The target was an ABC transporter ATP-binding protein from the TACK group.

Target sequence: MPAYPSSGVSQVFGLLDVLRAYTGKTSVAKLNIDLHLDIDDLLPPIATAELLELVTVKDGEISLTESGRKILSAKMPARKLIIGQQLREVDLYKKILKDLEKKKRLSLVDVEELIEGAYGPFKDVHDGVRLVVRWGVFADLFDYDGAGIILHKTSTTAS

Starting minibinder: SEEEEKEENFKILIELVAIAFKALRKRFDPFAPGSEISNNKKADKEEEEGIDLFREIVKSLIKIYTN

Folding the sequences together gives this model.
């Protein structure tokens, strides 16, 4: 089943900066020893960065990808574009955007149902909705208007 | 000694990085009152400022490594 973001935008970007300080590669164990960041501090941003293909994780070792390095060298507008490209490859966001193209609007309950349809019900789904919406809004995939999400108004061509 | 001061400063900087990294966990709440499109611009600015500050802290750590 596809994952969804479990950490916010700033902490994911901060993780990338930390990795750059370790020349683009380090282990969770080394981060724990050096920075006193335990698994609960590190797993959500690592998992989110991996979902977005900004890092790879193998045998406890975390490495920047080319996309992760591009984020580090980019200004905010380019970061939004890169993240948008990556989010469009995430199955949950494909479903969200497909439904938005068809319905023009999704309520927060609609988003919650999409998340639970992909992963089953769980008690932290409201935090999931918040993160899913935040990342999509950050990447200009859609806007939040106080009641739900709608396609971003500066989109080029609607189908 | 200078070596001891460098190690003390490094430990302090590591603690600052850890604290600052945890502080980045702060989340934009799109559901809070007044979280329309104009609040999205404010959230972007706050995130950029937080990311820029954190990057400066990490750069200080890099300087110590590379002396």
């Amino acid at each position: 089943m596809p994952a969804y973001p479990s950490s916010g935008v700033s902490q994911v970007f901060g993780l990338l900066d930390v990795l750059r300080a370790y020349t683009g590669k380090t282990s969770v164990a080394k981060l724990n020893i050096d920075l006193h960041l335990d698994i609960d501090d590190l797993l959500p941003p690592i998992a989110t960065a991996e979902l977005l293909e900004l890092v790879t994780v193998k045998d406890g070792e975390i490495s920047l990808t080319e996309s992760g390095r591009k984020i580090l060298s980019a200004k905010m507008p380019a970061r939004k574009l890169i993240i948008g490209q990556q989010l469009r490859e995430v199955d949950l966001y494909k479903k969200i955007l497909k439904d938005l193209e068809k319905k023009k609007r999704l309520s927060l309950v609609d988003v919650e149902e999409l998340i639970e349809g992909a992963y089953g019900p769980f008690k932290d789904v409201h935090d999931g909705v918040r993160l899913v919406v935040r990342w999509g809004v950050f990447a200009d995939l859609f806007d939040y208007d106080g009641a739900g999400i709608i396609l971003h108004k500066t989109s080029t061509t609607a189908s | 000694s200078e070596e001891e001061e460098k190690e003390e400063n490094f430990k302090i900087l590591i603690e600052l990085v850890a604290i600052a990294f945890k502080a980045l966990r702060k989340r934009f709440d799109p559901f809070a009152p007044g979280s329309e499109i104009s609040n999205n611009k404010k959230a972007d600015k706050e995130e950029e400022e937080g990311i820029d500050l954190f990057r400066e802290i990490v750069k200080s750590l890099i300087k110590i490594y590379t002396n």

Every structure and outcome here is a computed prediction, and none was measured at the bench.

Round 1 was p.Asp44Glu/p.Glu47Leu, and predicted engagement of the target intensified greatly. In the binder's second helix, Asp44 had formed salt bridges with target Lys80 and Arg134, while Glu47 had hydrogen-bonded to target Ser10 and also paired with Arg134. The replacements only grazed the target, Glu44 at Val137 and Leu47 at Ser10. However, the pose shifted, bringing binder Phe10 and Ile14 against target Tyr22 and binder Val17 against target Val18. That new hydrophobic packing may have outweighed the lost polar contacts, though neither swap could be credited alone. This variant became the parent.

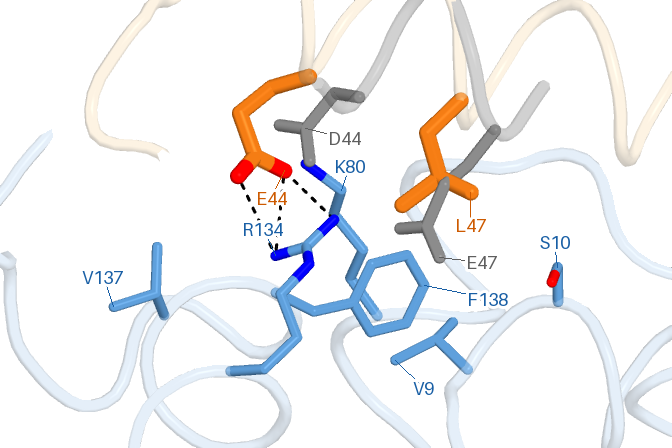
The p.Asp44Glu/p.Glu47Leu swaps near target Ser10, Lys80 and Arg134, with old side chains gray, new ones orange and target residues blue. In every panel, a dashed line is a polar contact in that particular model; the discussion ignores those that don't recur across predictions.

Round 2 tried p.Ile37Met/p.Glu48Gly. Modelled affinity dropped steeply, and no reliable pose emerged. In the parent, Ile37 in the binder's loop had rested on target Arg130, Val133 and Tyr144, and binder Glu48 had packed against target Met76 and formed a salt bridge with Lys80. Glycine cannot supply either of Glu48's contacts and tends to weaken helices, a plausible cause, although the more flexible methionine may have contributed.

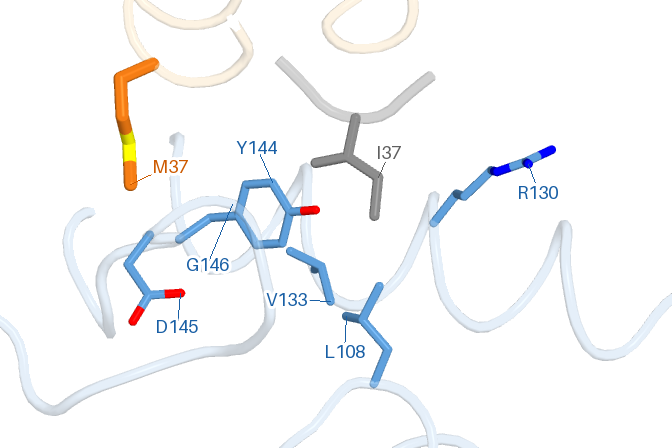
The p.Ile37Met swap laid onto the parent's pose, beside target Arg130, Val133 and Tyr144.

In round 3, p.Ala18Met/p.Phe54Tyr was predicted to be strongly affinity-reducing. Ala18, in the binder's first helix, had sat against target Leu35, and Phe54, in the second, had covered target Gly14, Asp17 and Val18. The variant could not be placed with confidence. Both swaps added bulk at existing contacts, so crowding was a reasonable suspect, as was the cost of burying tyrosine's hydroxyl.

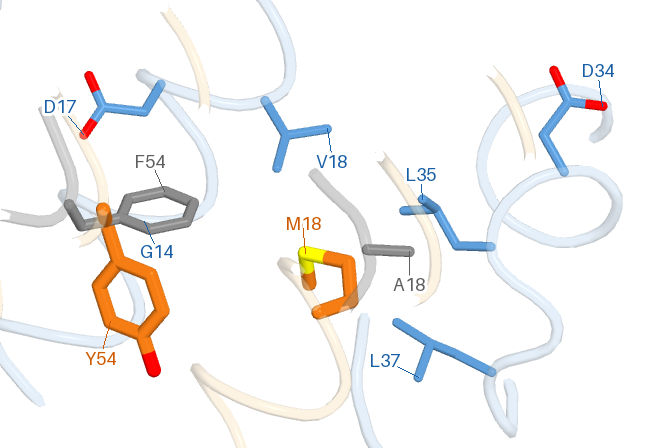
The p.Ala18Met/p.Phe54Tyr swaps with target Gly14, Asp17, Val18 and Leu35.

With p.Leu24Lys/p.Asp29Tyr in round 4, computed engagement waned sharply, leaving no trustworthy pose. Binder Leu24 had packed on target Ser10, and the binder's loop residue Asp29 had hydrogen-bonded to target Gln11. Putting a charge at the first site and a large ring at the second could each have disturbed the fit.

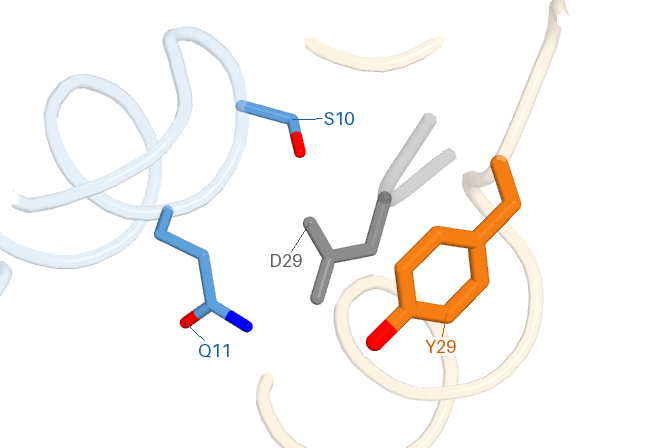
The p.Asp29Tyr swap laid onto the parent's pose, near target Ser10 and Gln11.

Under p.Ile14Met/p.Lys22Ile in round 5, predicted affinity moved downward. Binder Ile14 had touched target Tyr22 and Asp34, whereas Met14 touched Asp34 and Leu35. Binder Lys22 had hydrogen-bonded to the backbone of target Leu35 and His36, which isoleucine's side chain cannot do, and Ile22 instead lay against target Leu37 and Asp41. The pose shifted and gave up the packing on target Tyr22 and Val18 gained in round 1, supporting the idea that it mattered.

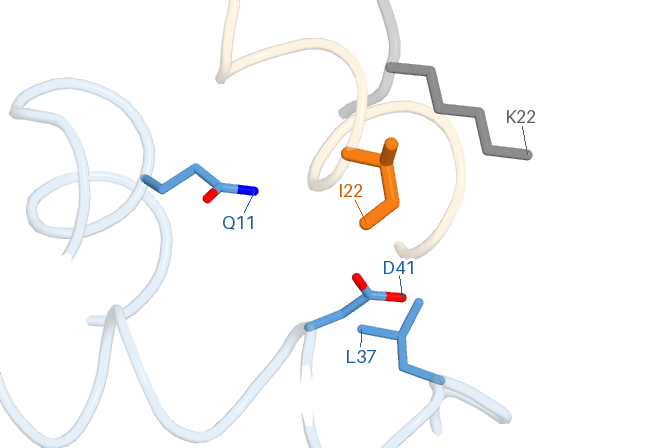
The p.Lys22Ile swap near target Leu37 and Asp41, with the old binder laid onto the new pose.

Round 6, p.Pro33Ala/p.Gly34Tyr, came out as heavily affinity-reducing in the prediction, with no dependable pose. Neither binder loop residue had made steady contact with the target, so contacts did not explain this. Proline restricts the backbone and glycine allows unusual turns, so the loop may have lost its shape.

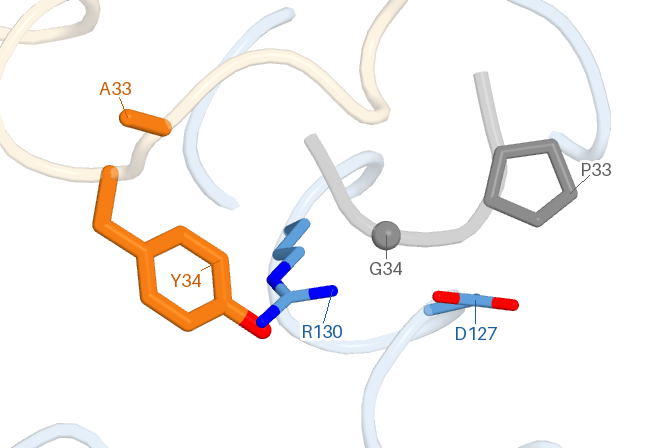
The p.Pro33Ala/p.Gly34Tyr swaps laid onto the parent's pose, with target Asp127 and Arg130.

In round 7, the p.Arg25Gln/p.Phe54Val variant was predicted to engage the target far more weakly. Binder Arg25 had packed on target Gln11 and formed a salt bridge with Asp41. Gln25 lost that bridge but made hydrogen bonds to target Gln11 and the backbone of Ser10. Binder Val54 merely brushed target Asp17, leaving Gly14 and Val18 without the ring that had covered them. The new hydrogen bonds apparently could not make up for the losses.

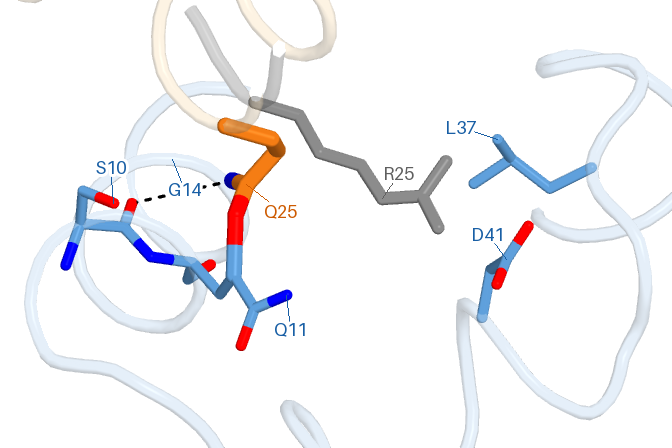
The p.Arg25Gln swap among target Ser10, Gln11 and Asp41.

Round 8 brought p.Glu15Arg/p.Asp29Leu, under which modelled affinity fell a long way and the pose became uncertain. Binder Glu15 had packed against and hydrogen-bonded to target His36. Arginine reversed that charge, and leucine removed the polar group that binder Asp29 had offered target Gln11. Either loss might have been responsible.

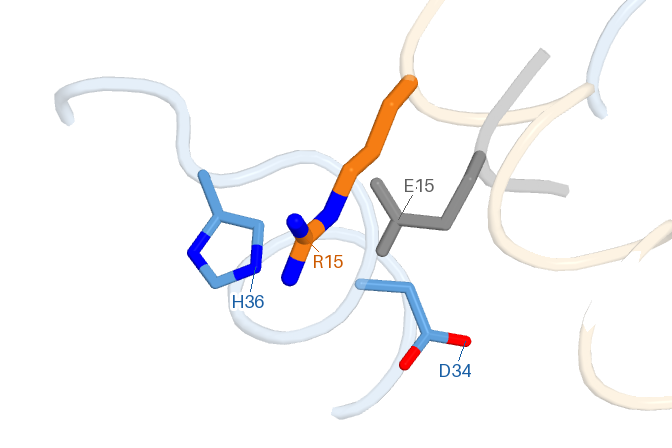
The p.Glu15Arg swap beside target Asp34 and His36.

For round 9, p.Ile14Val/p.Leu47Asp was computed to be a severely affinity-reducing change, again without a credible pose. Valine shortened the binder side chain that had reached target Tyr22 and Asp34. Aspartate, a poor helix former, put an acid back where binder Leu47 had skimmed target Ser10. This partly reversed the chemistry of round 1, but the two effects could not be separated.

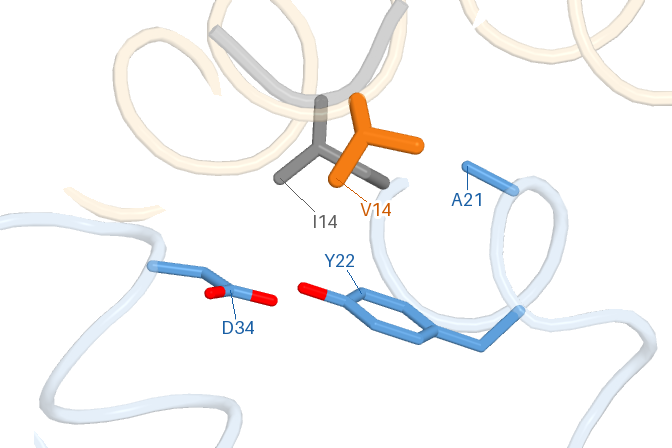
The p.Ile14Val swap laid onto the parent's pose, near target Ala21, Tyr22 and Asp34.

Round 10 tested p.Asp52Phe/p.Phe54Gln, and predicted engagement waned drastically. No convincing pose remained. Binder Asp52 had only just reached target Met76 and Arg79, while binder Phe54 had lain squarely on target Gly14, Asp17 and Val18. Replacing that ring with a polar amide seemed the likelier problem, though losing an acid near an arginine may have added to it.

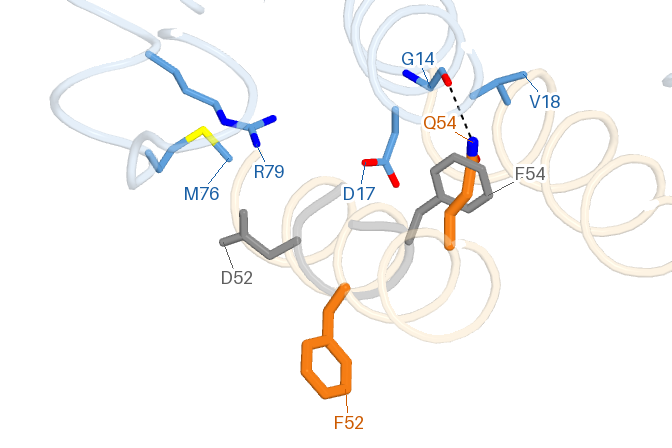
The p.Asp52Phe/p.Phe54Gln swaps with target Gly14, Asp17, Val18, Met76 and Arg79.

Under p.Arg25Tyr/p.Arg55Tyr in round 11, expected affinity moved far downward. Binder Tyr25 lost the contacts with target Gln11 and Asp41 and hardly reached Ser10. Binder Arg55 had hydrogen-bonded to the backbone of target Ile71, Leu72 and Ala74, despite lying near the positive Arg20 and Arg79. Tyr55 traded those bonds for packing on target Asp17, Arg20 and Ala21. A rigid ring may have suited one or both sites poorly.

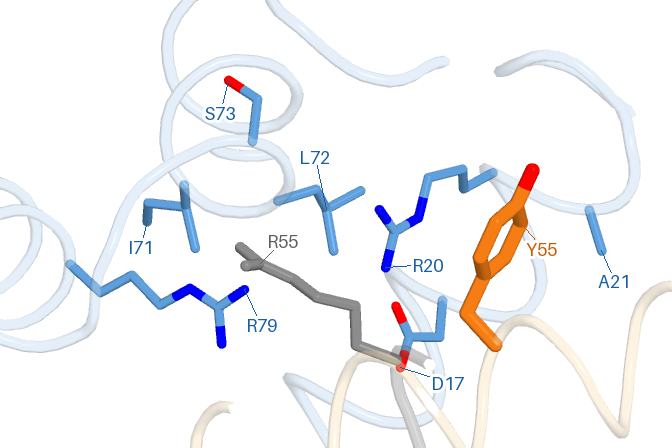
The p.Arg55Tyr swap among target Asp17, Arg20, Ala21, Leu72 and Arg79.

In round 12, p.Arg25Val/p.Phe54Tyr was strongly affinity-reducing by prediction and gave no reliable pose. Binder Val25 was probably too short to reach target Gln11 as arginine had. Binder Tyr54 had now appeared in two steep declines, hinting that the surface at target Gly14 and Val18 disfavored a hydroxyl, although it was never tested alone.

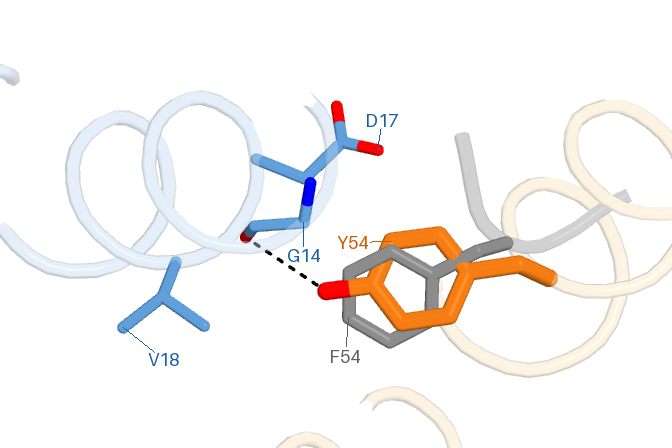
The p.Phe54Tyr swap against target Gly14, Asp17 and Val18.

With p.Lys22Tyr/p.Phe54Val in round 13, modelled engagement fell away sharply, and the binder could not be confidently positioned. The swaps removed the binder amine that had bonded to the backbone of target Leu35 and His36, along with the ring over target Gly14 and Val18. Both helices therefore probably lost an anchor.

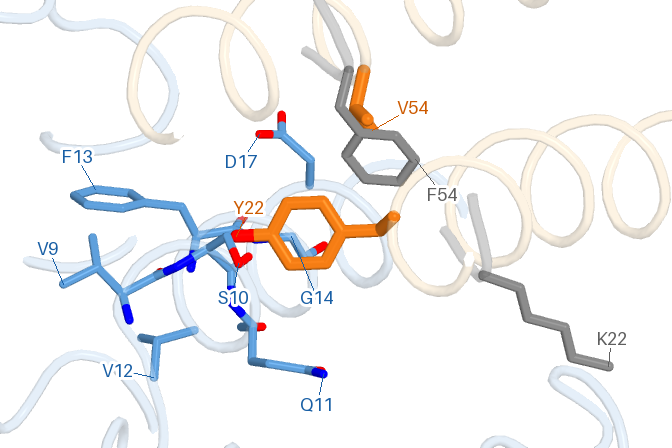
The p.Lys22Tyr/p.Phe54Val variant laid onto the parent's pose, with target Ser10, Gln11, Gly14 and Asp17.

Round 14 was p.Glu44Ile/p.Asp52Gln. Predicted affinity went steeply downward, with no trustworthy pose. Binder Glu44 had only grazed target Val137, and binder Asp52 had done the same at target Met76 and Arg79, so direct contacts explained little. Both swaps removed negative charge facing a basic stretch of the target, which may have weakened longer-range attraction.

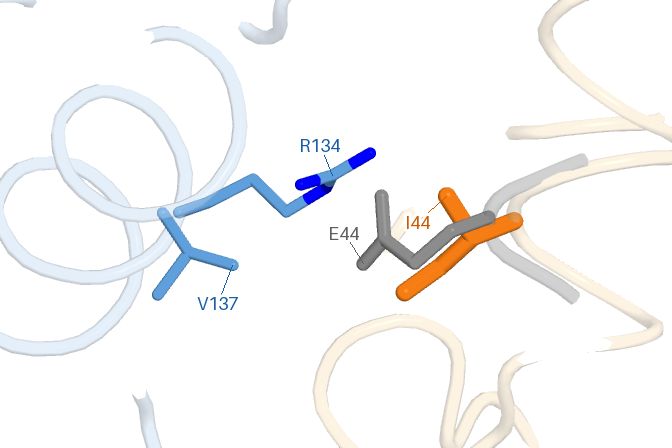
The p.Glu44Ile swap laid onto the parent's pose, near target Arg134 and Val137.

In round 15, p.Arg25Met/p.Asp29Asn was predicted to be affinity-enhancing. Binder Met25 gave up the salt bridge to target Asp41 but kept packing on Gln11 and gained a backbone hydrogen bond to it. Binder Asn29 lost its hydrogen bond and only brushed target Gln11. Elsewhere, binder Phe21 picked up target Leu15. The salt bridge and the bond from position 29 were thus dispensable here. A long, flexible, nonpolar side chain may fit position 25 better than those tried earlier, though the credit belonged to the pair. This variant became the parent.

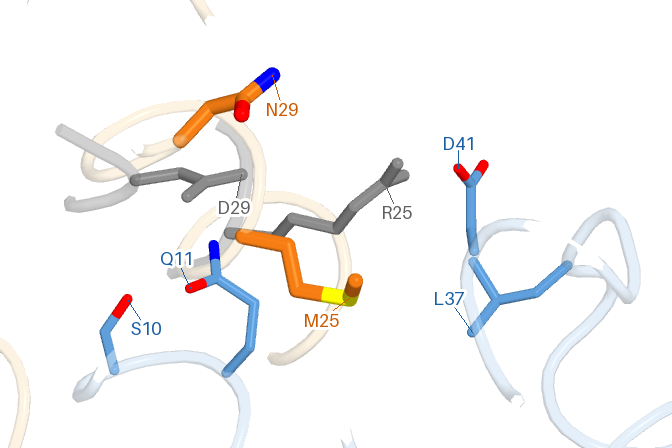
The p.Arg25Met/p.Asp29Asn swaps near target Ser10, Gln11, Leu37 and Asp41.

With p.Lys26Tyr/p.Arg55Ser in round 16, computed engagement persisted essentially unchanged. Binder position 26 made no steady target contact before or after. Binder Ser55 lost arginine's bonds to the backbone of target Leu72, Ser73 and Ala74, but it hydrogen-bonded to Asp17 and Arg20 and removed a positive charge near Arg20 and Arg79. Those effects may have cancelled, and the parent was kept.

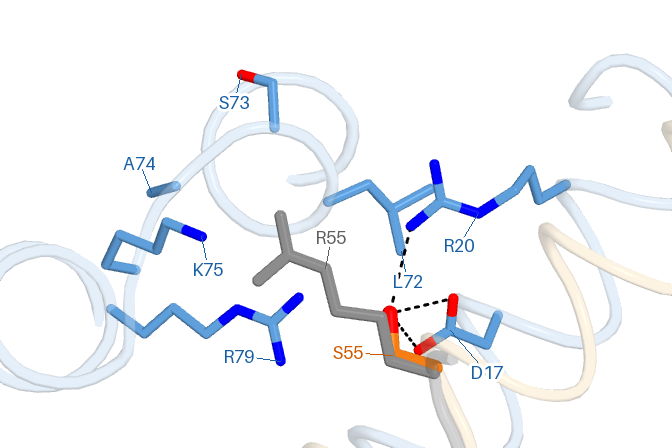
The p.Arg55Ser swap with target Asp17, Arg20, Leu72, Ser73, Ala74 and Arg79.

Under p.Ala18Ser/p.Phe31Val in round 17, predicted affinity did not move appreciably. Binder Ser18 still packed on target Leu35 and added a hydrogen bond to its backbone. In the binder's loop, Val31 kept phenylalanine's contacts with target Asp127 and Leu131, although neighboring Pro30 lost its backbone bond to target Arg130. Small side chains seemed adequate at both sites, and the parent stayed.

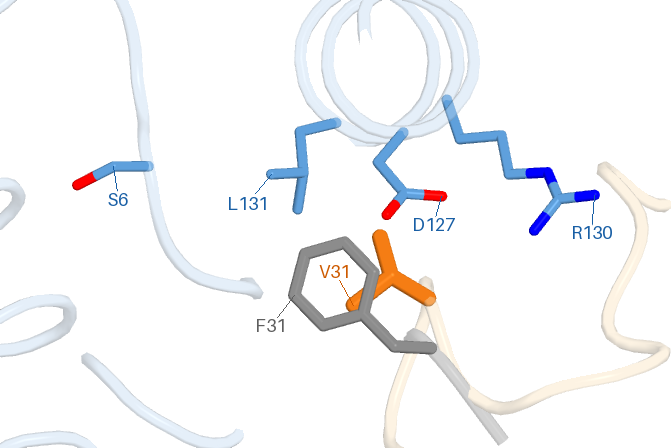
The p.Phe31Val swap beside target Asp127, Arg130 and Leu131.

Round 18, p.Phe10Gln/p.Phe31Val, was modelled as affinity-reducing. Binder Gln10 exchanged the aromatic packing on target Tyr22 for a hydrogen bond to the backbone of Ala21, and binder Val31 this time touched only target Asp127. Because Val31 had been tolerated in round 17, losing the Phe10 ring was the likelier cause, unless Ser18 had masked a cost there.

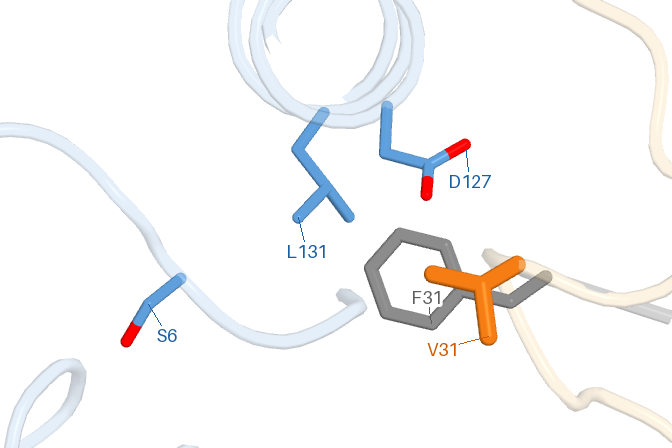
The p.Phe31Val swap with target Ser6, Asp127 and Leu131.

In round 19, predicted engagement by the p.Leu24Phe/p.Arg55Ser variant held about steady. Binder Phe24 kept leucine's contact with target Ser10 and extended to Gly14, while binder Ser55 again replaced the backbone bonds with bonds to target Asp17 and Arg20. Position 24 apparently had room for a larger hydrophobe, but the pair brought no clear gain and was not carried forward.

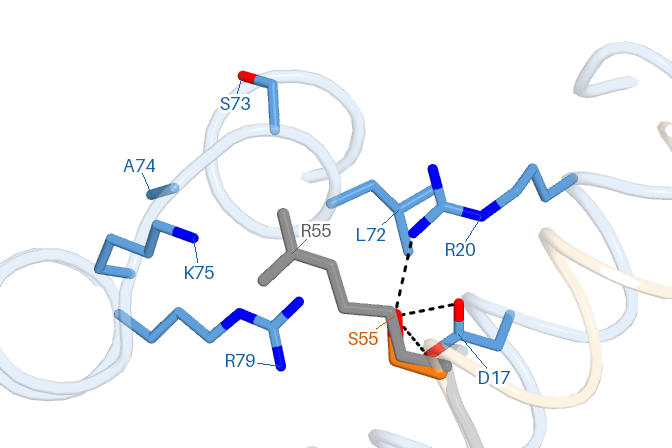
The p.Arg55Ser swap near target Asp17, Arg20 and Arg79.

The best design overall was the round 15 parent, p.Arg25Met/p.Asp29Asn/p.Asp44Glu/p.Glu47Leu. It was predicted to bind far better than the starting design, with a confidently modelled interface.

Its sequence: SEEEEKEENFKILIELVAIAFKALMKRFNPFAPGSEISNNKKAEKELEEGIDLFREIVKSLIKIYTN

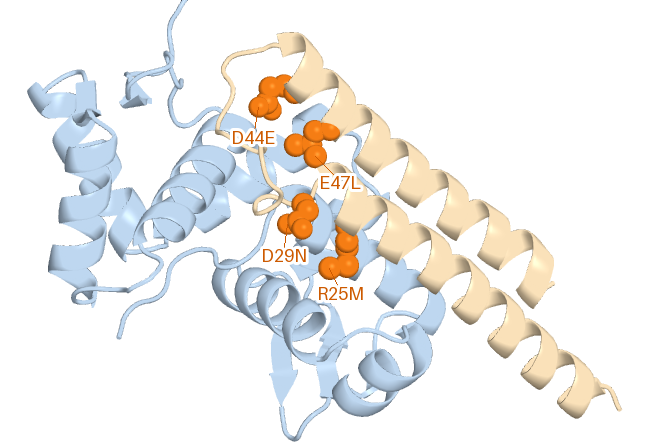
The whole final complex, with the target pale blue, the binder pale orange and side chains that differ from the start as orange spheres.

For this target, the predictions favored a hydrophobic face spanning both binder helices. That meant Phe10 and Ile14 on target Tyr22, Val17 and Phe54 on target Val18, and Phe21 among target Gly14, Leu15, Leu35 and Leu37. They also favored a small residue at binder position 18, leucine or phenylalanine at 24, Met25 with Asn29 near target Gln11, and Leu47 with Glu44. Since every swap came in a pair, these individual preferences remain inferences.

Around that face, the favored design kept binder Glu15 at target His36, binder Lys22 at the target's Leu35 backbone, and acids at 44, 48 and 52 toward target Arg134, Lys80 and Arg79. Its loop retained Pro33 and Gly34 and set Pro30, Phe31 and Ile37 against the target surface around Arg130 and Leu131. Binder position 55 accepted arginine or serine, both able to hydrogen-bond. The predictions argued against replacing Phe54, since every variant that did so fared far worse, and against losing the packing on target Tyr22, stripping those acids, remodelling the loop's turn or putting bulky hydrophobes at binder positions 18 and 29.